The binder covered a surface built mostly from β-strands of a DUF6795 domain-containing protein from Vibrio, where isoleucines and tyrosines lay among polar and charged side chains. The binder was a nanobody (VHH), and all three of its CDR loops reached this surface. No experiment stands behind the structures or outcomes described here; all were predicted by a model.

Target sequence: MNKEDFYEYTPHISGKIFNHKNPIANQEIVFGINSEKVNKEIICKTDNNGSFSFNSIFVERDKETEVIFSEKRVSLYIITEYEGKRAILWNSTLSGFEVTDFERNNLGSLRCDLDSPITSFSFRNENANSAPIYVYSQCSLFGYFESEAIGE

Starting nanobody: QVQLQESGGGLVAAGGSLRLSCAASGNLKHIGTLGWYRQAPGKERELVASISLFNITKYADSVKGRFTISRDNAKNTVYLAMASLKPEDTAVYYCAARRIRTVTDFFDPPDDFDYWGQGTQVTVSS

Residues were numbered sequentially along each chain, without an antibody scheme. The starting nanobody served as the first running best.

Round 1 made the swaps T102S and F106L in CDR3. Thr102 had grazed the target's Glu152, while Phe106 had rested against its Ile88, Ile118 and Tyr136. With both swaps in place, predicted binding fell. Ser102 made no lasting contact, and Leu106 lost the tyrosine and only brushed the isoleucines. Leucine was probably too short to span this hydrophobic patch, though the two swaps were not separated.

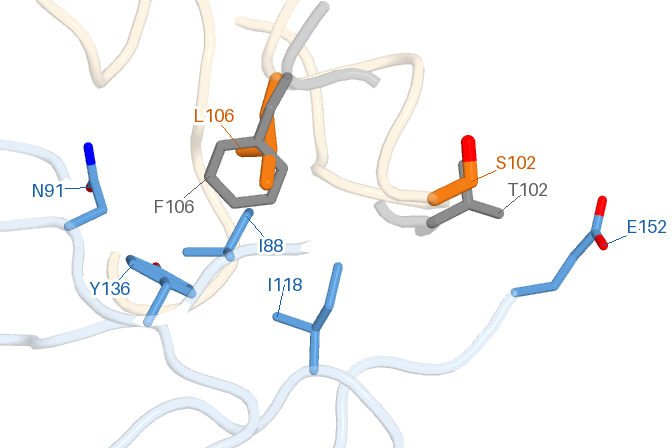
F106L and T102S, with old side chains in gray, new ones in orange, and target residues including Ile88, Ile118, Tyr136 and Glu152 in blue. Here and below, any dashes link polar atoms that lie close in one sampled model; the text goes by what most predictions agree on, which may be fewer bonds.

Round 2 paired L28D in CDR1 with I100F in CDR3. Both old residues had met the target's Tyr136, Leu28 lightly and Ile100 more closely. Carrying these swaps, the binder formed a modelled interaction far weaker than that of the running best. It could not be placed reliably on the target, so no contacts showed whether the new charge or the added bulk was responsible.

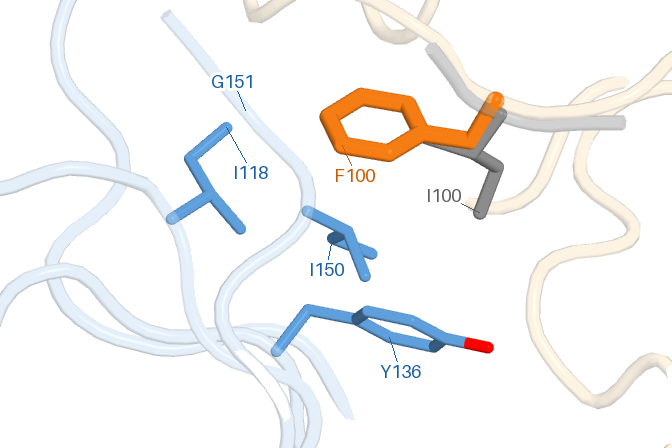
I100F beside the target's Ile118, Tyr136 and Ile150.

Round 3 combined K29I in CDR1 with F107E in CDR3. On the target, Lys29 had lain against Tyr134, made a backbone hydrogen bond to Tyr136 and formed salt bridges with Glu146 and Glu148. Phe107 had covered the target's Ile79, Arg86 and Ile88. With these changes made, binding was predicted to be far poorer. No dependable pose emerged. Losing the salt bridges and putting a carboxylate beside isoleucines were both plausible costs.

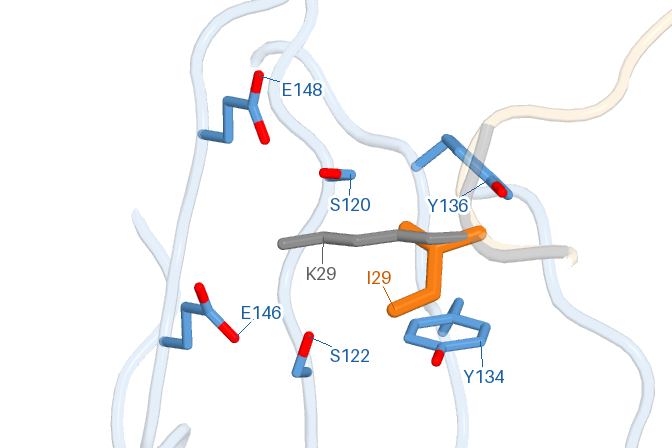
K29I laid onto the earlier pose, near the target's Tyr134, Tyr136, Glu146 and Glu148.

Round 4 tried T102S with V103G in CDR3. Thr102 had just reached the target's Glu152, and Val103 had sat against its Ile88 and Ile118. With the pair in place, computed binding stayed about level, and neither swap was kept. Ser102 met Glu152 more fully, while Gly103 only skimmed the target's Ile118 and Gly151. A new salt bridge from the binder's Asp108 to the target's Arg86 may have helped offset the lost packing.

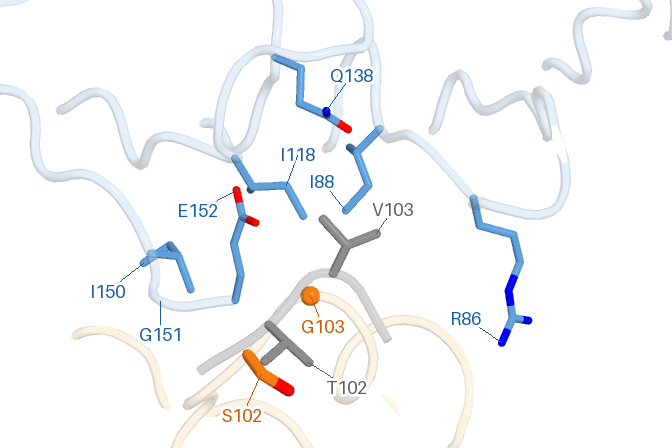
V103G and T102S with the target's Arg86, Ile88, Ile118 and Glu152.

Round 5 introduced H30K in CDR1 and I100R in CDR3. His30 had hydrogen-bonded to the target's Ser120 and touched its Glu148 and Ile150, while Ile100 had leaned on its Tyr136. Carrying both, the binder was predicted to interact far more weakly than the running best. Its placement became uncertain. Despite the nearby glutamate, long cationic side chains may have suited this partly hydrophobic area poorly.

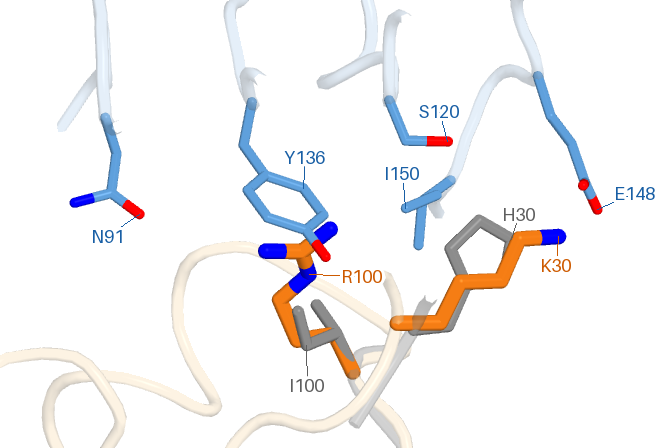
H30K and I100R laid onto the earlier pose, by the target's Ser120, Tyr136, Glu148 and Ile150.

Round 6 made T102V and F106V, changing the light touch on the target's Glu152 and the ring over its Ile88, Ile118 and Tyr136. With these swaps made, binding was expected to be much poorer. The model found no convincing arrangement. Valine at 106 would reach even less far than leucine, a likely explanation, although Val102 could have contributed.

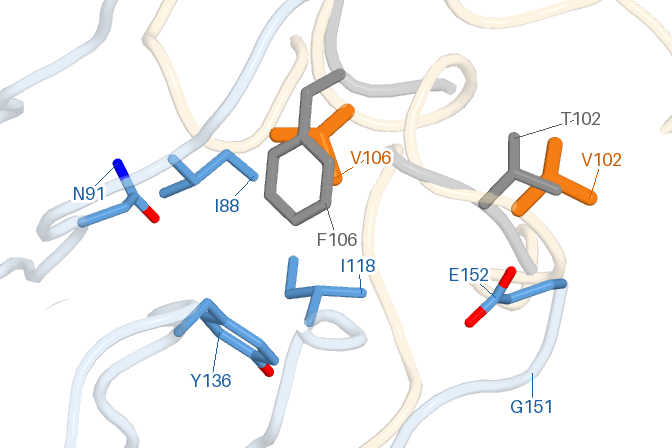
F106V and T102V near the target's Ile88, Ile118, Tyr136 and Glu152.

Round 7 applied F106L and F107V. Between them, these phenylalanines had covered the target's Ile79, Arg86, Ile88, Ile118 and Tyr136. With both replacements in place, predicted binding fell steeply. There was no trustworthy pose to inspect, but the smaller side chains presumably buried too little of this broad patch.

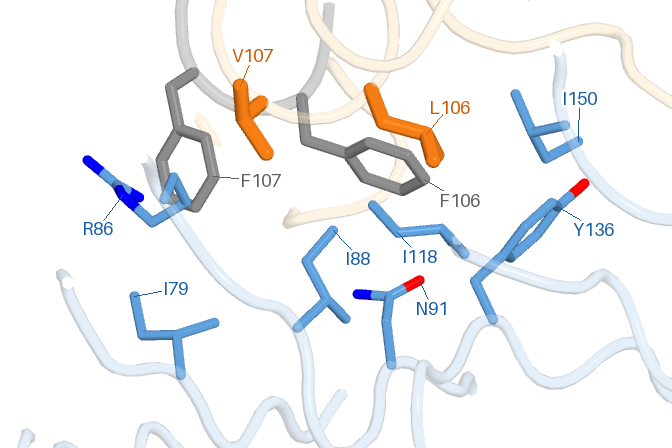
F106L and F107V with the target's Ile79, Arg86, Ile88, Ile118 and Tyr136.

Round 8 tested F106W alone, at the ring facing the target's Ile88, Ile118 and Tyr136. Carrying it, the binder formed a computed interaction that roughly matched that of the running best, which stayed unchanged. Trp106 kept those contacts and added a hydrogen bond to the target's Asn91. The site apparently had room for an indole, though the extra bond brought no clear benefit here.

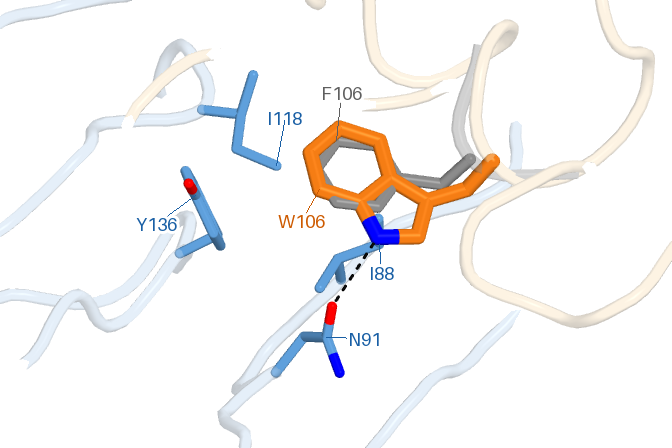
F106W among the target's Ile88, Asn91, Ile118 and Tyr136.

Round 9 made V103I, where valine had contacted the target's Ile88 and Ile118. With this swap made, binding was predicted to be comparable, and it was not carried forward. Ile103 lay against the target's Ala87, Ile88 and Glu152. The extra carbon seemed to redistribute the packing more than strengthen it.

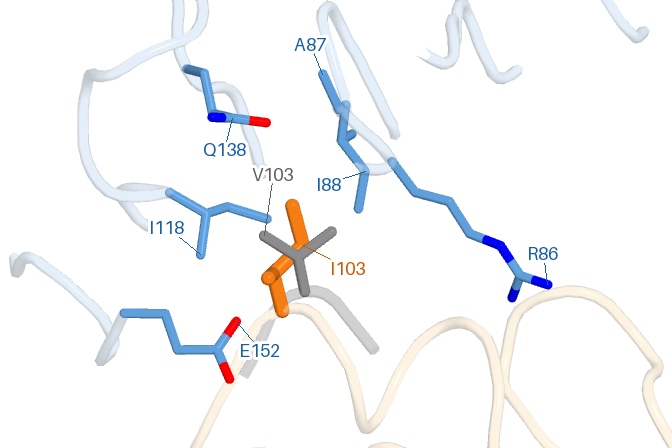
V103I beside the target's Ala87, Ile88, Ile118 and Glu152.

Round 10 joined H30N to F106M. His30 had engaged the target's Ser120, Glu148 and Ile150, and Phe106 its Ile88, Ile118 and Tyr136. With both in place, modelled binding stayed about level, leaving the starting nanobody as the running best. Asn30 preserved the hydrogen bond to Ser120 and gained a backbone one to Tyr136. Met106 reached the same partners as phenylalanine, suggesting that a long, flexible hydrophobic chain could stand in for the ring.

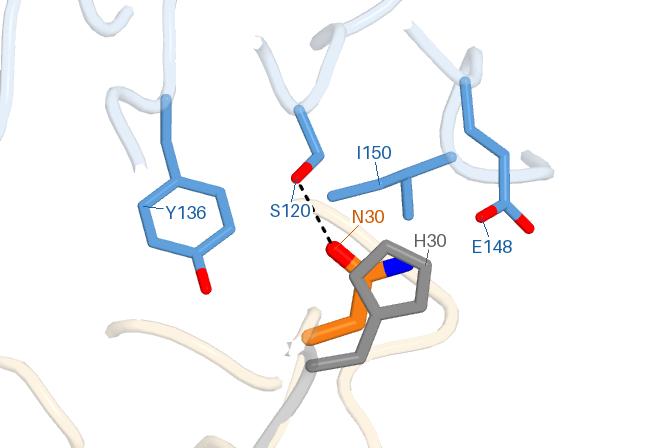
H30N with the target's Ser120, Tyr136, Glu148 and Ile150.

Round 11 made K29T and H30F in CDR1. Lys29 had contacted the target's Tyr134 and Tyr136 and paired with its Glu146 and Glu148, while His30 had met its Ser120, Glu148 and Ile150. Carrying these swaps, the binder formed a stronger predicted interaction than the running best, and took its place.

Thr29 lacked the salt bridges but stayed against Tyr134 and took over the hydrogen bond to Ser120. Phe30 spread across the target's Thr119, Ser120, Tyr136, Glu148, Ala149 and Ile150, with a backbone hydrogen bond to Tyr136. Broader packing may have outweighed the lost charge pairs, which often contribute little when exposed to water, but neither swap could be credited alone.

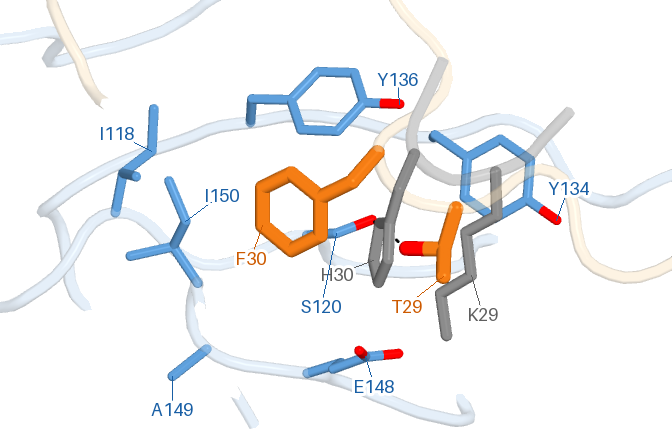
H30F and K29T near the target's Ser120, Tyr134, Tyr136, Glu148 and Ile150.

Round 12 added V103I and F106W to that design. In it, Val103 had touched the target's Arg86 and Ile118, and Phe106 its Ile88, Ile118 and Tyr136. With these swaps made, binding was expected to be better, and both were carried forward.

Each position retained its partners on the target, with Ile103 adding Ala87 and Ile88, and Trp106 adding Ile150 and a hydrogen bond to Asn91. The binder's Ile100 also settled against the target's Tyr136 and Ile150. Since each swap had been neutral alone in the starting nanobody, the gain probably depended on their filling the patch together, on the altered CDR1, or on both.

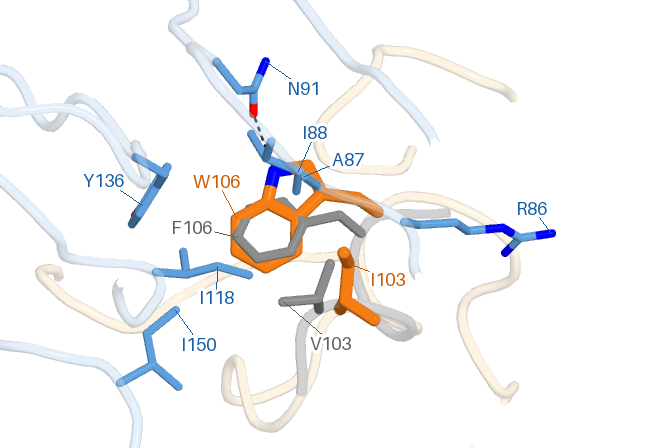
F106W and V103I with the target's Arg86, Ala87, Ile88, Asn91 and Ile150.

Round 13 combined F54L in CDR2 with F107M in CDR3. Phe54 had rested on the target's Tyr77, Ile79 and Asn91, with a backbone hydrogen bond to its Asn34, and Phe107 on its Ile79, Arg86 and Ile88. With the pair in place, predicted binding dropped sharply. No reliable complex was obtained. Both replacements were still hydrophobic, so the size or flat shape of at least one ring probably mattered.

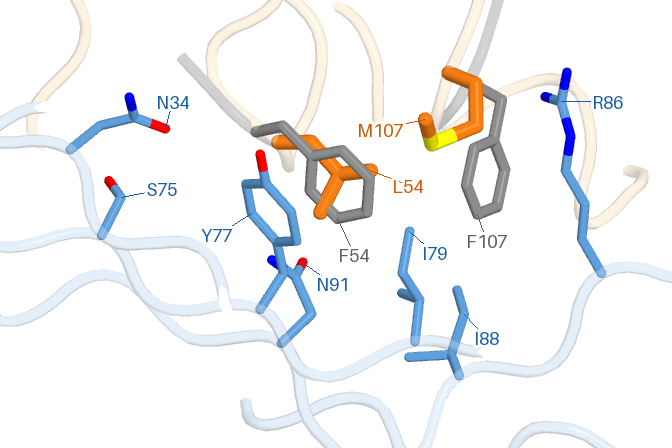
F54L and F107M by the target's Tyr77, Ile79, Arg86, Ile88 and Asn91.

Round 14 made N55G in CDR2, where asparagine had lain against the target's Ser75. Carrying it, the binder formed a modelled interaction stronger than that of the running best, and the swap was kept. Gly55 only grazed the target's Asn34 and Ser75, and the binder's Leu53 lost a backbone hydrogen bond to Ser75, so the contacts did not explain the gain. Glycine may have allowed a less strained turn.

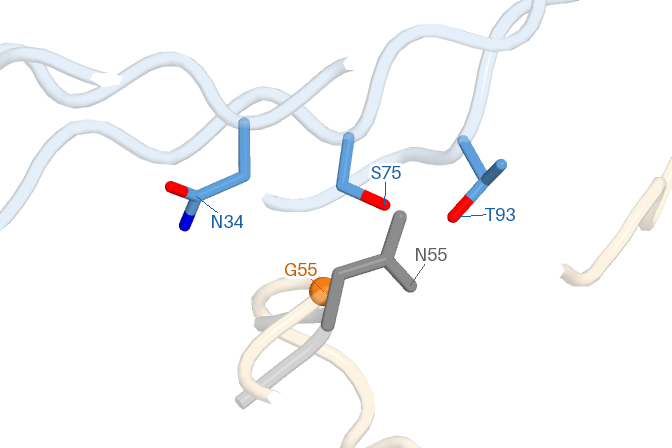
N55G beside the target's Asn34, Ser75 and Thr93.

Round 15 tried F30D in CDR1, whose ring by then sat against the target's Ser120, Glu148 and Ile150. With this swap made, binding was predicted to be far poorer. The binder's position could not be established. Aspartate removed a hydrophobic face and would have brought a negative charge near Glu148, both likely penalties.

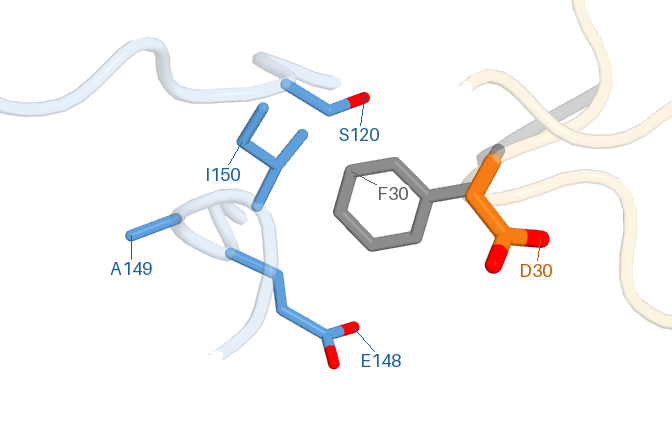
F30D laid onto the earlier pose, with the target's Ser120, Glu148, Ala149 and Ile150.

Round 16 paired F30N with F107I. Phe30 had covered the target's Ser120, Glu148 and Ile150, and Phe107 its Ile79, Arg86 and Ile88. With both in place, computed binding fell a long way. No credible pose resulted. Asn30 had been tolerated in round 10, which cast suspicion on Ile107, but that earlier binder still had Lys29, so either swap could have been costly here.

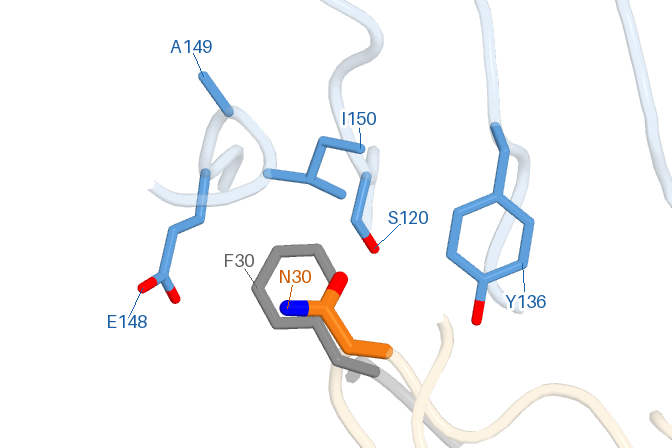
F30N laid onto the earlier pose, near the target's Ser120, Tyr136, Glu148 and Ile150.

Round 17 made F30H, restoring the original residue where phenylalanine had met the target's Ser120, Glu148 and Ile150. Carrying it, the binder formed a predicted interaction far weaker than that of the running best. The pose shifted, and His30 lay against the target's Tyr134 and Tyr136, hydrogen-bonding to the latter. The binder's Thr29 and Leu53 lost their backbone hydrogen bonds to the target's Tyr136 and Asn91, respectively. Histidine had served alongside Lys29, so without that lysine's salt bridges the loop may have come to depend on phenylalanine.

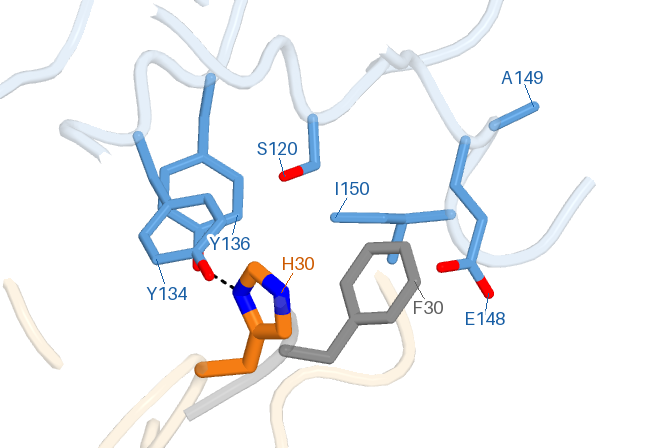
F30H with the target's Ser120, Tyr134, Tyr136, Glu148 and Ile150.

The best design overall came from round 14 and carried K29T, H30F, N55G, V103I and F106W. It was predicted to bind far better than the starting nanobody, with a confidently modelled interface.

Final nanobody: QVQLQESGGGLVAAGGSLRLSCAASGNLTFIGTLGWYRQAPGKERELVASISLFGITKYADSVKGRFTISRDNAKNTVYLAMASLKPEDTAVYYCAARRIRTITDWFDPPDDFDYWGQGTQVTVSS

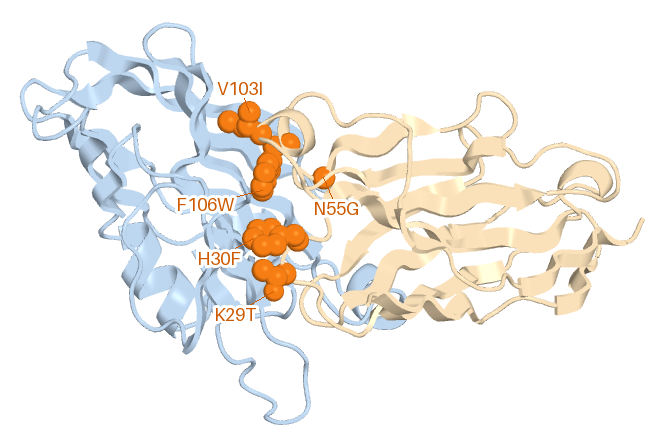
The whole final complex, with the target in pale blue, the binder in pale orange and the side chains that differ from the start as orange spheres.

The predictions favored a binder that laid large hydrophobic side chains across the target's strands. In CDR3, position 106 needed enough reach to span the target's Ile88, Ile118 and Tyr136. Phenylalanine and methionine managed this, and tryptophan also hydrogen-bonded to the target's Asn91, doing best alongside Ile103 and the revised CDR1. The binder's Ile100 supported it against the target's Tyr136 and Ile150. The binder's Phe54 and Phe107 covered the area around the target's Ile79, and every variant lacking Phe107 fared far worse, although each also carried another swap.

In CDR1, the predictions favored Thr29 against the target's Tyr134 and Tyr136, together with Phe30 over its Ser120, Glu148 and Ile150. In CDR2 they preferred glycine to asparagine at 55. They argued most directly against aspartate or histidine at binder position 30 once the other kept swaps were present. On the less certain evidence of paired swaps, they also argued against leucine or valine at 106, non-aromatic residues at 54 and 107, phenylalanine or arginine at 100, and new charges beside the target's hydrophobic patches.